# Antibody Fv variants against rubredoxin

Target, rubredoxin from Euryarchaeota: MVKAATTAKKGSVKKKTATAGKKSATAKKEGAALMRYKCRVCGYVYSPLRGEPHNGIPAGTPFEDLPETYLCPVCGFQGKGKVGKWGFDEWRPTRYVCSMCDYIYDEKRGEPHHGIKPGTKFEDLPEDYVCPVCATDPKIVLRYGNVVKQGFSPLYE

Starting Fv, with heavy (HC) and light (LC) chains each numbered sequentially: VH: QVQLVQSGAEVKKPGASVKVSCKASGYTFTDFYINWMRQAPGQGLEWMGWINAYNGDTKYADKFQGRVTFTLDTSISTAYMELSRLRSDDTAVYYCARSTGDTGKFYYWGQGTLVTVSS VL: DVVMTQSPLSLPVTLGQPASISCRSSQSLEDAERGILLHWYLQKPGQSPQLLIYGASDWASGVPDRFSGSGSGTDFTLKISRVEAEDVGVYYCMQALELPLTFGQGTKLEIK

The predicted pose of the binder on its target:
Amino acid sequence: MVKAATTAKKGSVKKKTATAGKKSATAKKEGAALMRYKCRVCGYVYSPLRGEPHNGIPAGTPFEDLPETYLCPVCGFQGKGKVGKWGFDEWRPTRYVCSMCDYIYDEKRGEPHHGIKPGTKFEDLPEDYVCPVCATDPKIVLRYGNVVKQGFSPLYE
Amino acid sequence: QVQLVQSGAEVKKPGASVKVSCKASGYTFTDFYINWMRQAPGQGLEWMGWINAYNGDTKYADKFQGRVTFTLDTSISTAYMELSRLRSDDTAVYYCARSTGDTGKFYYWGQGTLVTVSS
Amino acid sequence: DVVMTQSPLSLPVTLGQPASISCRSSQSLEDAERGILLHWYLQKPGQSPQLLIYGASDWASGVPDRFSGSGSGTDFTLKISRVEAEDVGVYYCMQALELPLTFGQGTKLEIK
Repeated sequence: MVKAATTAKKGSVKKKTATAGKKSATAKKEGAALMRYKCRVCGYVYSPLRGEPHNGIPAGTPFEDLPETYLCPVCGFQGKGKVGKWGFDEWRPTRYVCSMCDYIYDEKRGEPHHGIKPGTKFEDLPEDYVCPVCATDPKIVLRYGNVVKQGFSPLYE
Repeated sequence: QVQLVQSGAEVKKPGASVKVSCKASGYTFTDFYINWMRQAPGQGLEWMGWINAYNGDTKYADKFQGRVTFTLDTSISTAYMELSRLRSDDTAVYYCARSTGDTGKFYYWGQGTLVTVSS
Repeated sequence: DVVMTQSPLSLPVTLGQPASISCRSSQSLEDAERGILLHWYLQKPGQSPQLLIYGASDWASGVPDRFSGSGSGTDFTLKISRVEAEDVGVYYCMQALELPLTFGQGTKLEIK
């Protein structure tokens, strides 16, 4: 069962015609403290949202808060030496995968045939964006509905 | 329509190497990872690693690090797994499988390639 | 490495009866961005494995609704409400939280 919150269950997707309020700006200033970081040596991506619970680093831990003794969990595994925090750079995903059908939204590619220009960030996609492959498969749509943005996951590559 | 077709069975002596191919069709090869699994006779499944056809990055399970190499020929949409310094306990069916990233969702598998290592 | 432990390892079932397979992981399989990284595979005799359930509870394409998955954290269950002859094979749980990806030992389901 696909976890597309707005499409699968009780498909009351009634759009309100409510006027946009002027007051919503304050909810968007949470800062970028949860930026992802990529190991320059091996390409491992630290995501604050995931943490590394098995290494005692809970989800929600900013990279800046990692201990000075932190080491890339992959580099030693691959014989590439001990790589500390100094070996990581800020990073963000540019490809996102549909959880249902594995369609890839690639920011470099966009979806020009759907009016989405190359270079359009995933976060900037319209709020009513749906997976275009799932949307054309009647077996998927009838059983699960459409897959919305929350049904996509970033690729760590 | 998506297919992964693997090369045929191999018989090898201990100490040799084997290279198994996995030819993909029906999709954009460079969008996905190719994973390699193996299954010894009568045993369970074991993940060996993956190669990201998008950027060429590889990950190997620690057990195989230093003995296995994954490569690609994107011009013919083919992935390769080479395992060296073979031992009798490397006798297994080797599978390739496509994934999107490191999700572990293997919708499409090759048919398997039996590699027999006998002295 | 995350250890995946299945029970039972052998599961004879009368045709038409329910079946249940347990899978336990040595650590939580929940990921804040990707959900629950537990998948179930079926390997029918002589075939490659096929994805059955992903994310602990979601059906892969074409999977009959008599299969259901549940669980969270470290404890997961696959249920078959009414076993059919085509359900014979070995069932594997697999974690995709961290590398190396690891499978359970397998549960062989057969009709008695």

All structures and binding changes are computed, not measured, and come from a prediction model's assessment of each interface.

## CDR-H2 and the light-chain loops

Replacing HC Tyr54 with Trp and LC Leu97 with Asn reduces predicted binding. HC Tyr54 lies against target Arg95 and Glu157, whereas LC Leu97, in CDR-L3, has no stable contact. The variant cannot be placed reliably, and neither replacement can be singled out.

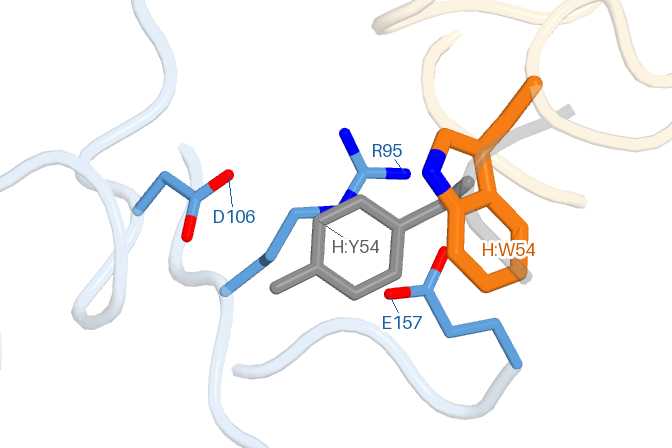
HC Tyr54 to Trp near target Arg95, Asp106 and Glu157, with the old side chain gray, the new one orange and target residues blue. Only one of the repeated predictions is pictured each time, with dashes for its possible hydrogen bonds; only those that persist from model to model count as bonds in the text.

LC Trp59 to Glu, in CDR-L2, is predicted to improve binding over the starting design. Packing against target Met1 and Arg143 gives way to a salt bridge with Arg143, suggesting that this arginine prefers an acidic partner. The pose also shifts, and HC Arg98 pairs with target Asp102. The replacement is carried forward.

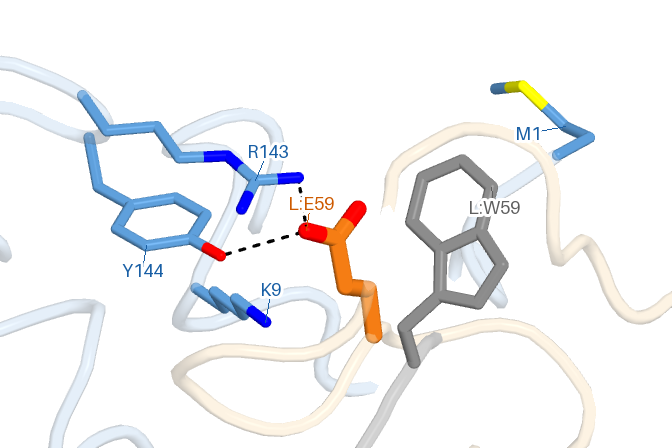
LC Trp59 to Glu, with target Met1, Lys9, Arg143 and Tyr144.

## CDR-H1 and CDR-H3

A design adding HC Thr28 to Ile and HC Tyr107 to Leu is predicted to bind better, and both are kept. Ile28 rests against target Arg109, which threonine only grazes. Leu107 gives up the tyrosine's hydrogen bonds to the backbone of target Ser99 and Met100, but packs against Cys101 as well as Asp102. Better nonpolar packing at either site may be responsible.

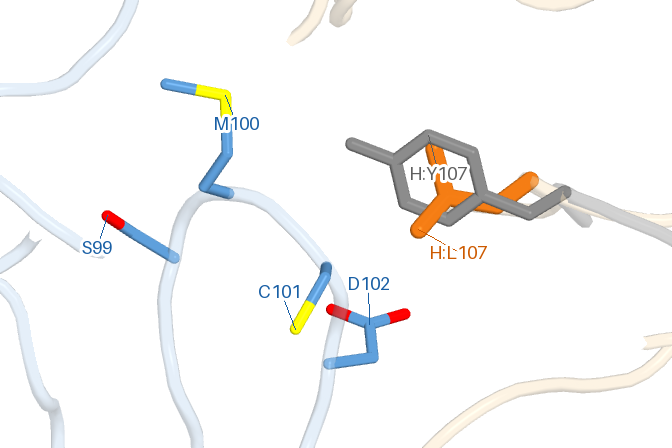
HC Tyr107 to Leu, with target Ser99 through Asp102.

HC Asp31 to Trp is strongly disfavored by the calculation. The aspartate forms salt bridges with target Arg95 and Arg109 and touches Ile104. A bulky, neutral indole cannot replace that charge pairing, which may be why no dependable pose emerges.

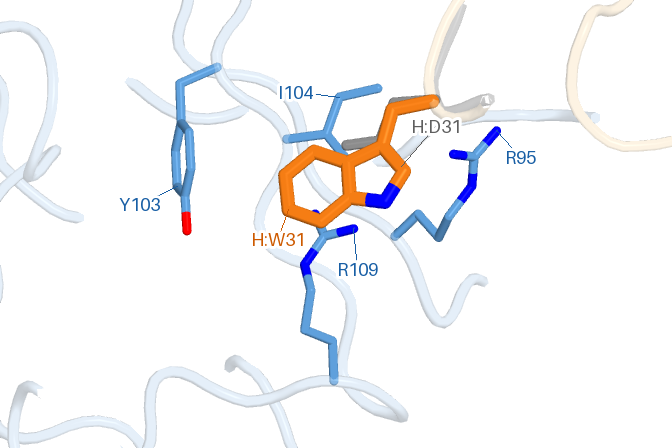
HC Asp31 to Trp, laid onto the earlier pose, with target Arg95, Ile104 and Arg109.

With HC Thr100 to Arg and HC Gly104 to Arg together, predicted binding is reduced. Arg100 gains a salt bridge to target Asp102 and keeps the threonine's contact with Val97, but loses Ile104. HC Arg104 finds no lasting partner. The pose shifts and contacts with target Arg95 are lost, so the added bulk may be hard to accommodate.

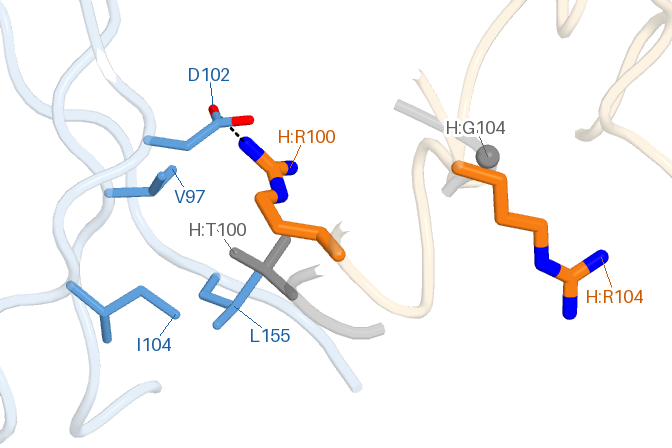
HC Thr100 to Arg and HC Gly104 to Arg, with target Val97, Asp102, Ile104 and Leu155.

HC Gly104 to Arg alone is superior by the score and joins the best design so far. Neither residue contacts the target consistently, so the benefit appears indirect, perhaps through loop shape. Nearby HC Asp102 now packs against target Leu155 and Tyr156 and hydrogen-bonds to the Tyr156 backbone, although contacts with target Arg95 are lost. The comparison points to HC Arg100 as the liability in the preceding pair.

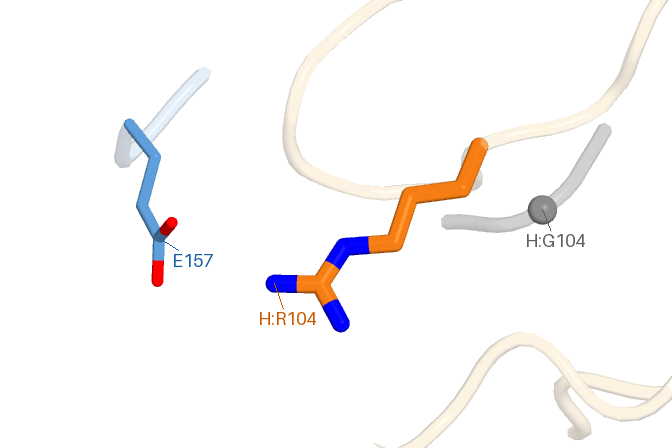
HC Gly104 to Arg, with target Glu157.

## CDR-L2, CDR-L1 and the tip of CDR-H3

LC Ser57 to Asp leaves predicted binding essentially unchanged and is not kept. The serine only brushes target Lys3, and the aspartate, despite its complementary charge, makes no persistent contact.

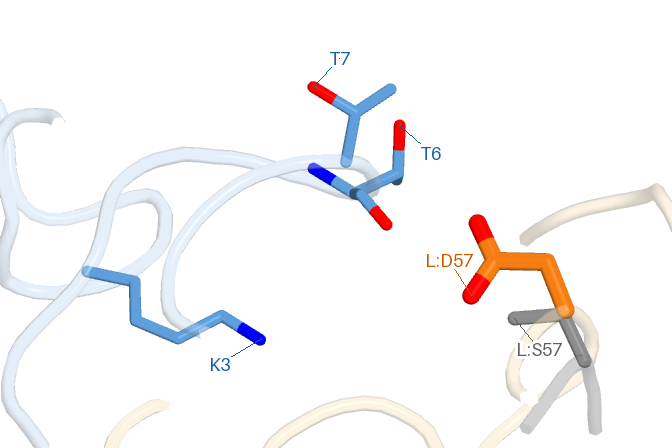
LC Ser57 to Asp, with target Lys3, Thr6 and Thr7.

Combining HC Thr103 to Val with LC Ala32 to Ser is predicted to impair binding. HC position 103 loses a marginal contact with target Asp102, while the alanine's packing against target Leu49 and Arg50 fades with serine. A hydroxyl may suit that patch less well than a methyl group, although the two replacements are not tested separately.

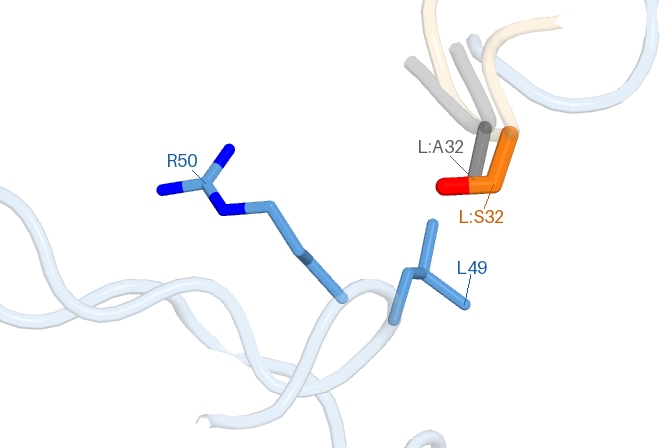
LC Ala32 to Ser, with target Leu49 and Arg50.

The calculation is indifferent to LC Ser61 to Arg, and serine stays. Both residues lie against target Met100 and Ile140, nonpolar side chains that offer the new charge no partner.

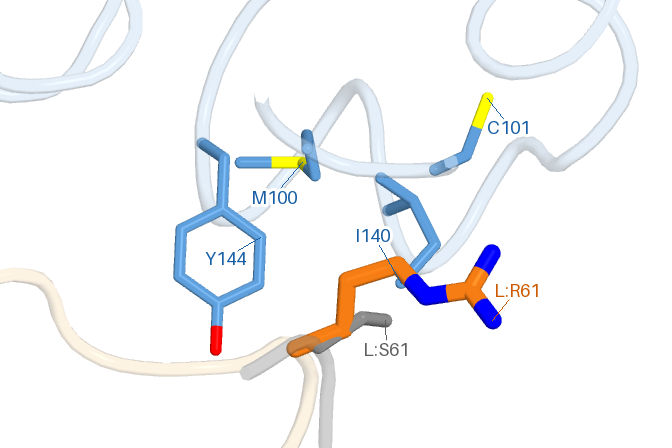
LC Ser61 to Arg, with target Met100, Cys101, Ile140 and Tyr144.

## Around target Asp102

For HC Phe32 to His, in CDR-H1, predicted binding is about the same, and phenylalanine is retained. It packs against target Asp102 and Ile104, while histidine keeps the Ile104 contact and hydrogen-bonds to the Asp102 backbone. The two rings seem to offer comparable interactions.

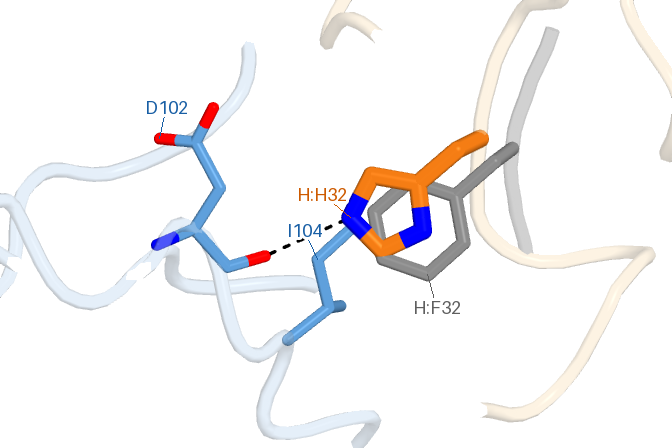
HC Phe32 to His, with target Asp102 and Ile104.

HC Leu107 to Gly is inferior by the score to the best design so far. Removing the side chain eliminates packing against target Cys101 and Asp102, which suggests that the leucine supplies useful nonpolar surface.

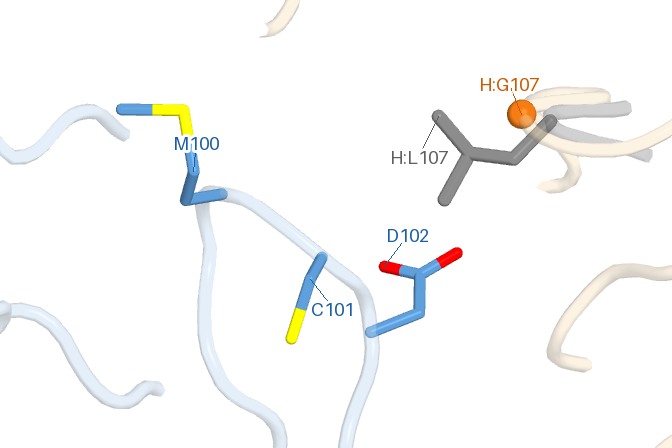
HC Leu107 to Gly, with target Met100, Cys101 and Asp102.

## Charged positions in CDR-L1, CDR-H3 and CDR-H1

Predicted binding is sharply reduced by LC Glu33 to Lys. The glutamate forms a salt bridge with target Arg36, hydrogen-bonds to Ser47 and Tyr156, and lies against Arg50. Lysine retains only packing against Tyr156, probably because the arginines repel it. The pose shifts, and HC Asp102 loses its hydrogen bonds to the target's C-terminal backbone.

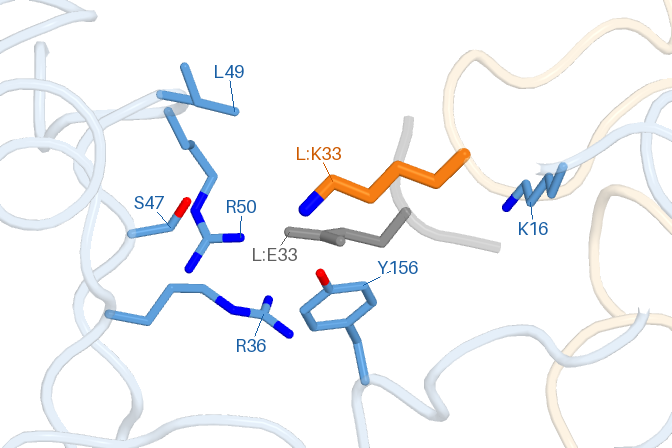
LC Glu33 to Lys, with target Arg36, Ser47, Arg50 and Tyr156.

The HC Lys105 to Thr design is predicted to bind far worse. Lysine reaches both the carboxylate of target Asp102 and the backbone of Ser99. Threonine is uncharged and presumably too short to do the same, and the model finds no convincing placement for the variant.

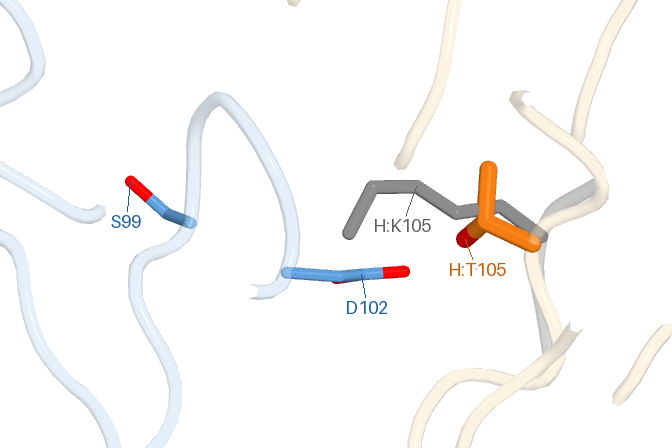
HC Lys105 to Thr, laid onto the earlier pose, with target Ser99 and Asp102.

HC Asp31 to Phe is predicted to impair binding severely, leaving the pose uncertain. In the best design so far, the aspartate no longer pairs with target Arg95 but still bridges to Arg109 and touches Ile104. As with tryptophan, the cause may be lost charge, added bulk or both, and removing a like charge near target Asp106 does not compensate.

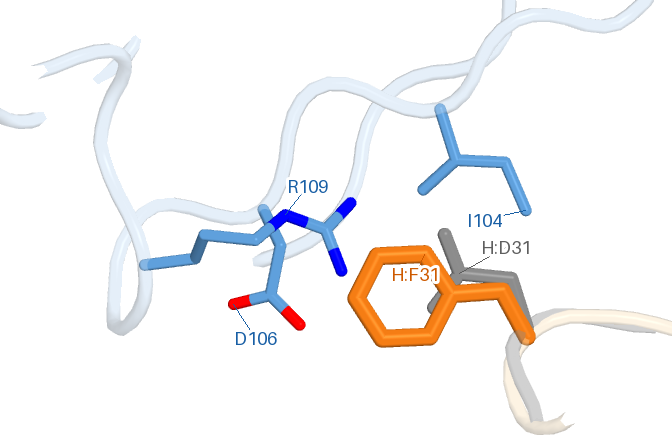
HC Asp31 to Phe, laid onto the earlier pose, with target Ile104, Asp106 and Arg109.

## CDR-H1 and CDR-L2

The calculation strongly disfavors HC Phe32 to Asp together with LC Ser57 to Glu. HC Asp32 scarcely reaches target Ile104 and loses the ring's contact with Asp102, while LC Glu57 loses the serine's faint contact with target Lys3. The pose shifts, breaking the hydrogen bond from HC Lys105 to target Ser99. Since aspartate is tolerated at LC position 57, exchanging a ring for an acid beside target Asp102 is the likelier cause, though it is not isolated.

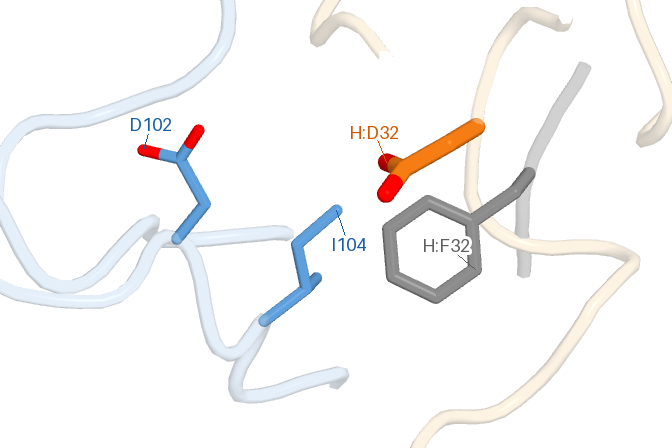
HC Phe32 to Asp, with target Asp102 and Ile104.

HC Ile28 to Trp reduces predicted binding. Both side chains rest against target Arg109, so the local contact does not explain the difference. The larger ring may disturb the fit elsewhere, as HC Asp102 loses contacts with target Tyr156 and Glu157.

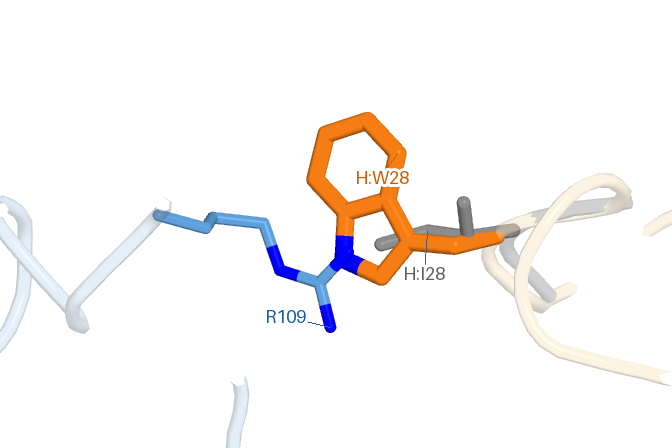
HC Ile28 to Trp, with target Arg109.

## The whole interface

The best design overall carries HC Thr28 to Ile, HC Gly104 to Arg, HC Tyr107 to Leu and LC Trp59 to Glu, and is predicted to bind far better than the starting Fv, with a confidently modelled interface.

Its sequence is: VH: QVQLVQSGAEVKKPGASVKVSCKASGYIFTDFYINWMRQAPGQGLEWMGWINAYNGDTKYADKFQGRVTFTLDTSISTAYMELSRLRSDDTAVYYCARSTGDTRKFLYWGQGTLVTVSS VL: DVVMTQSPLSLPVTLGQPASISCRSSQSLEDAERGILLHWYLQKPGQSPQLLIYGASDEASGVPDRFSGSGSGTDFTLKISRVEAEDVGVYYCMQALELPLTFGQGTKLEIK

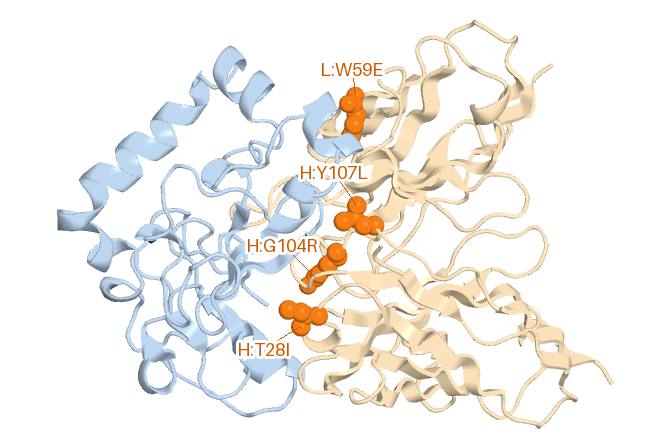
The final complex, with the target pale blue, the Fv pale orange and side chains that differ from the start as orange spheres.

The predictions favor a binder that complements this target's charges: acids at HC 31, LC 33 and LC 59 facing target Arg109, Arg36 and Arg143, respectively, and lysine at HC 105 facing target Asp102. Around these pairs, they favor medium-sized aliphatic residues at HC 28 and HC 107, a ring at HC 32, and probably small residues at HC 100 and LC 32. Arginine is preferred to glycine at HC 104, apparently for an indirect effect, while the single replacements at LC 57 and LC 61 make little difference.

The predictions argue against removing or reversing the paired charges, placing large aromatic residues at HC 28 or HC 31, and stripping away the packing around target Asp102 and Ile104, even in exchange for a new salt bridge.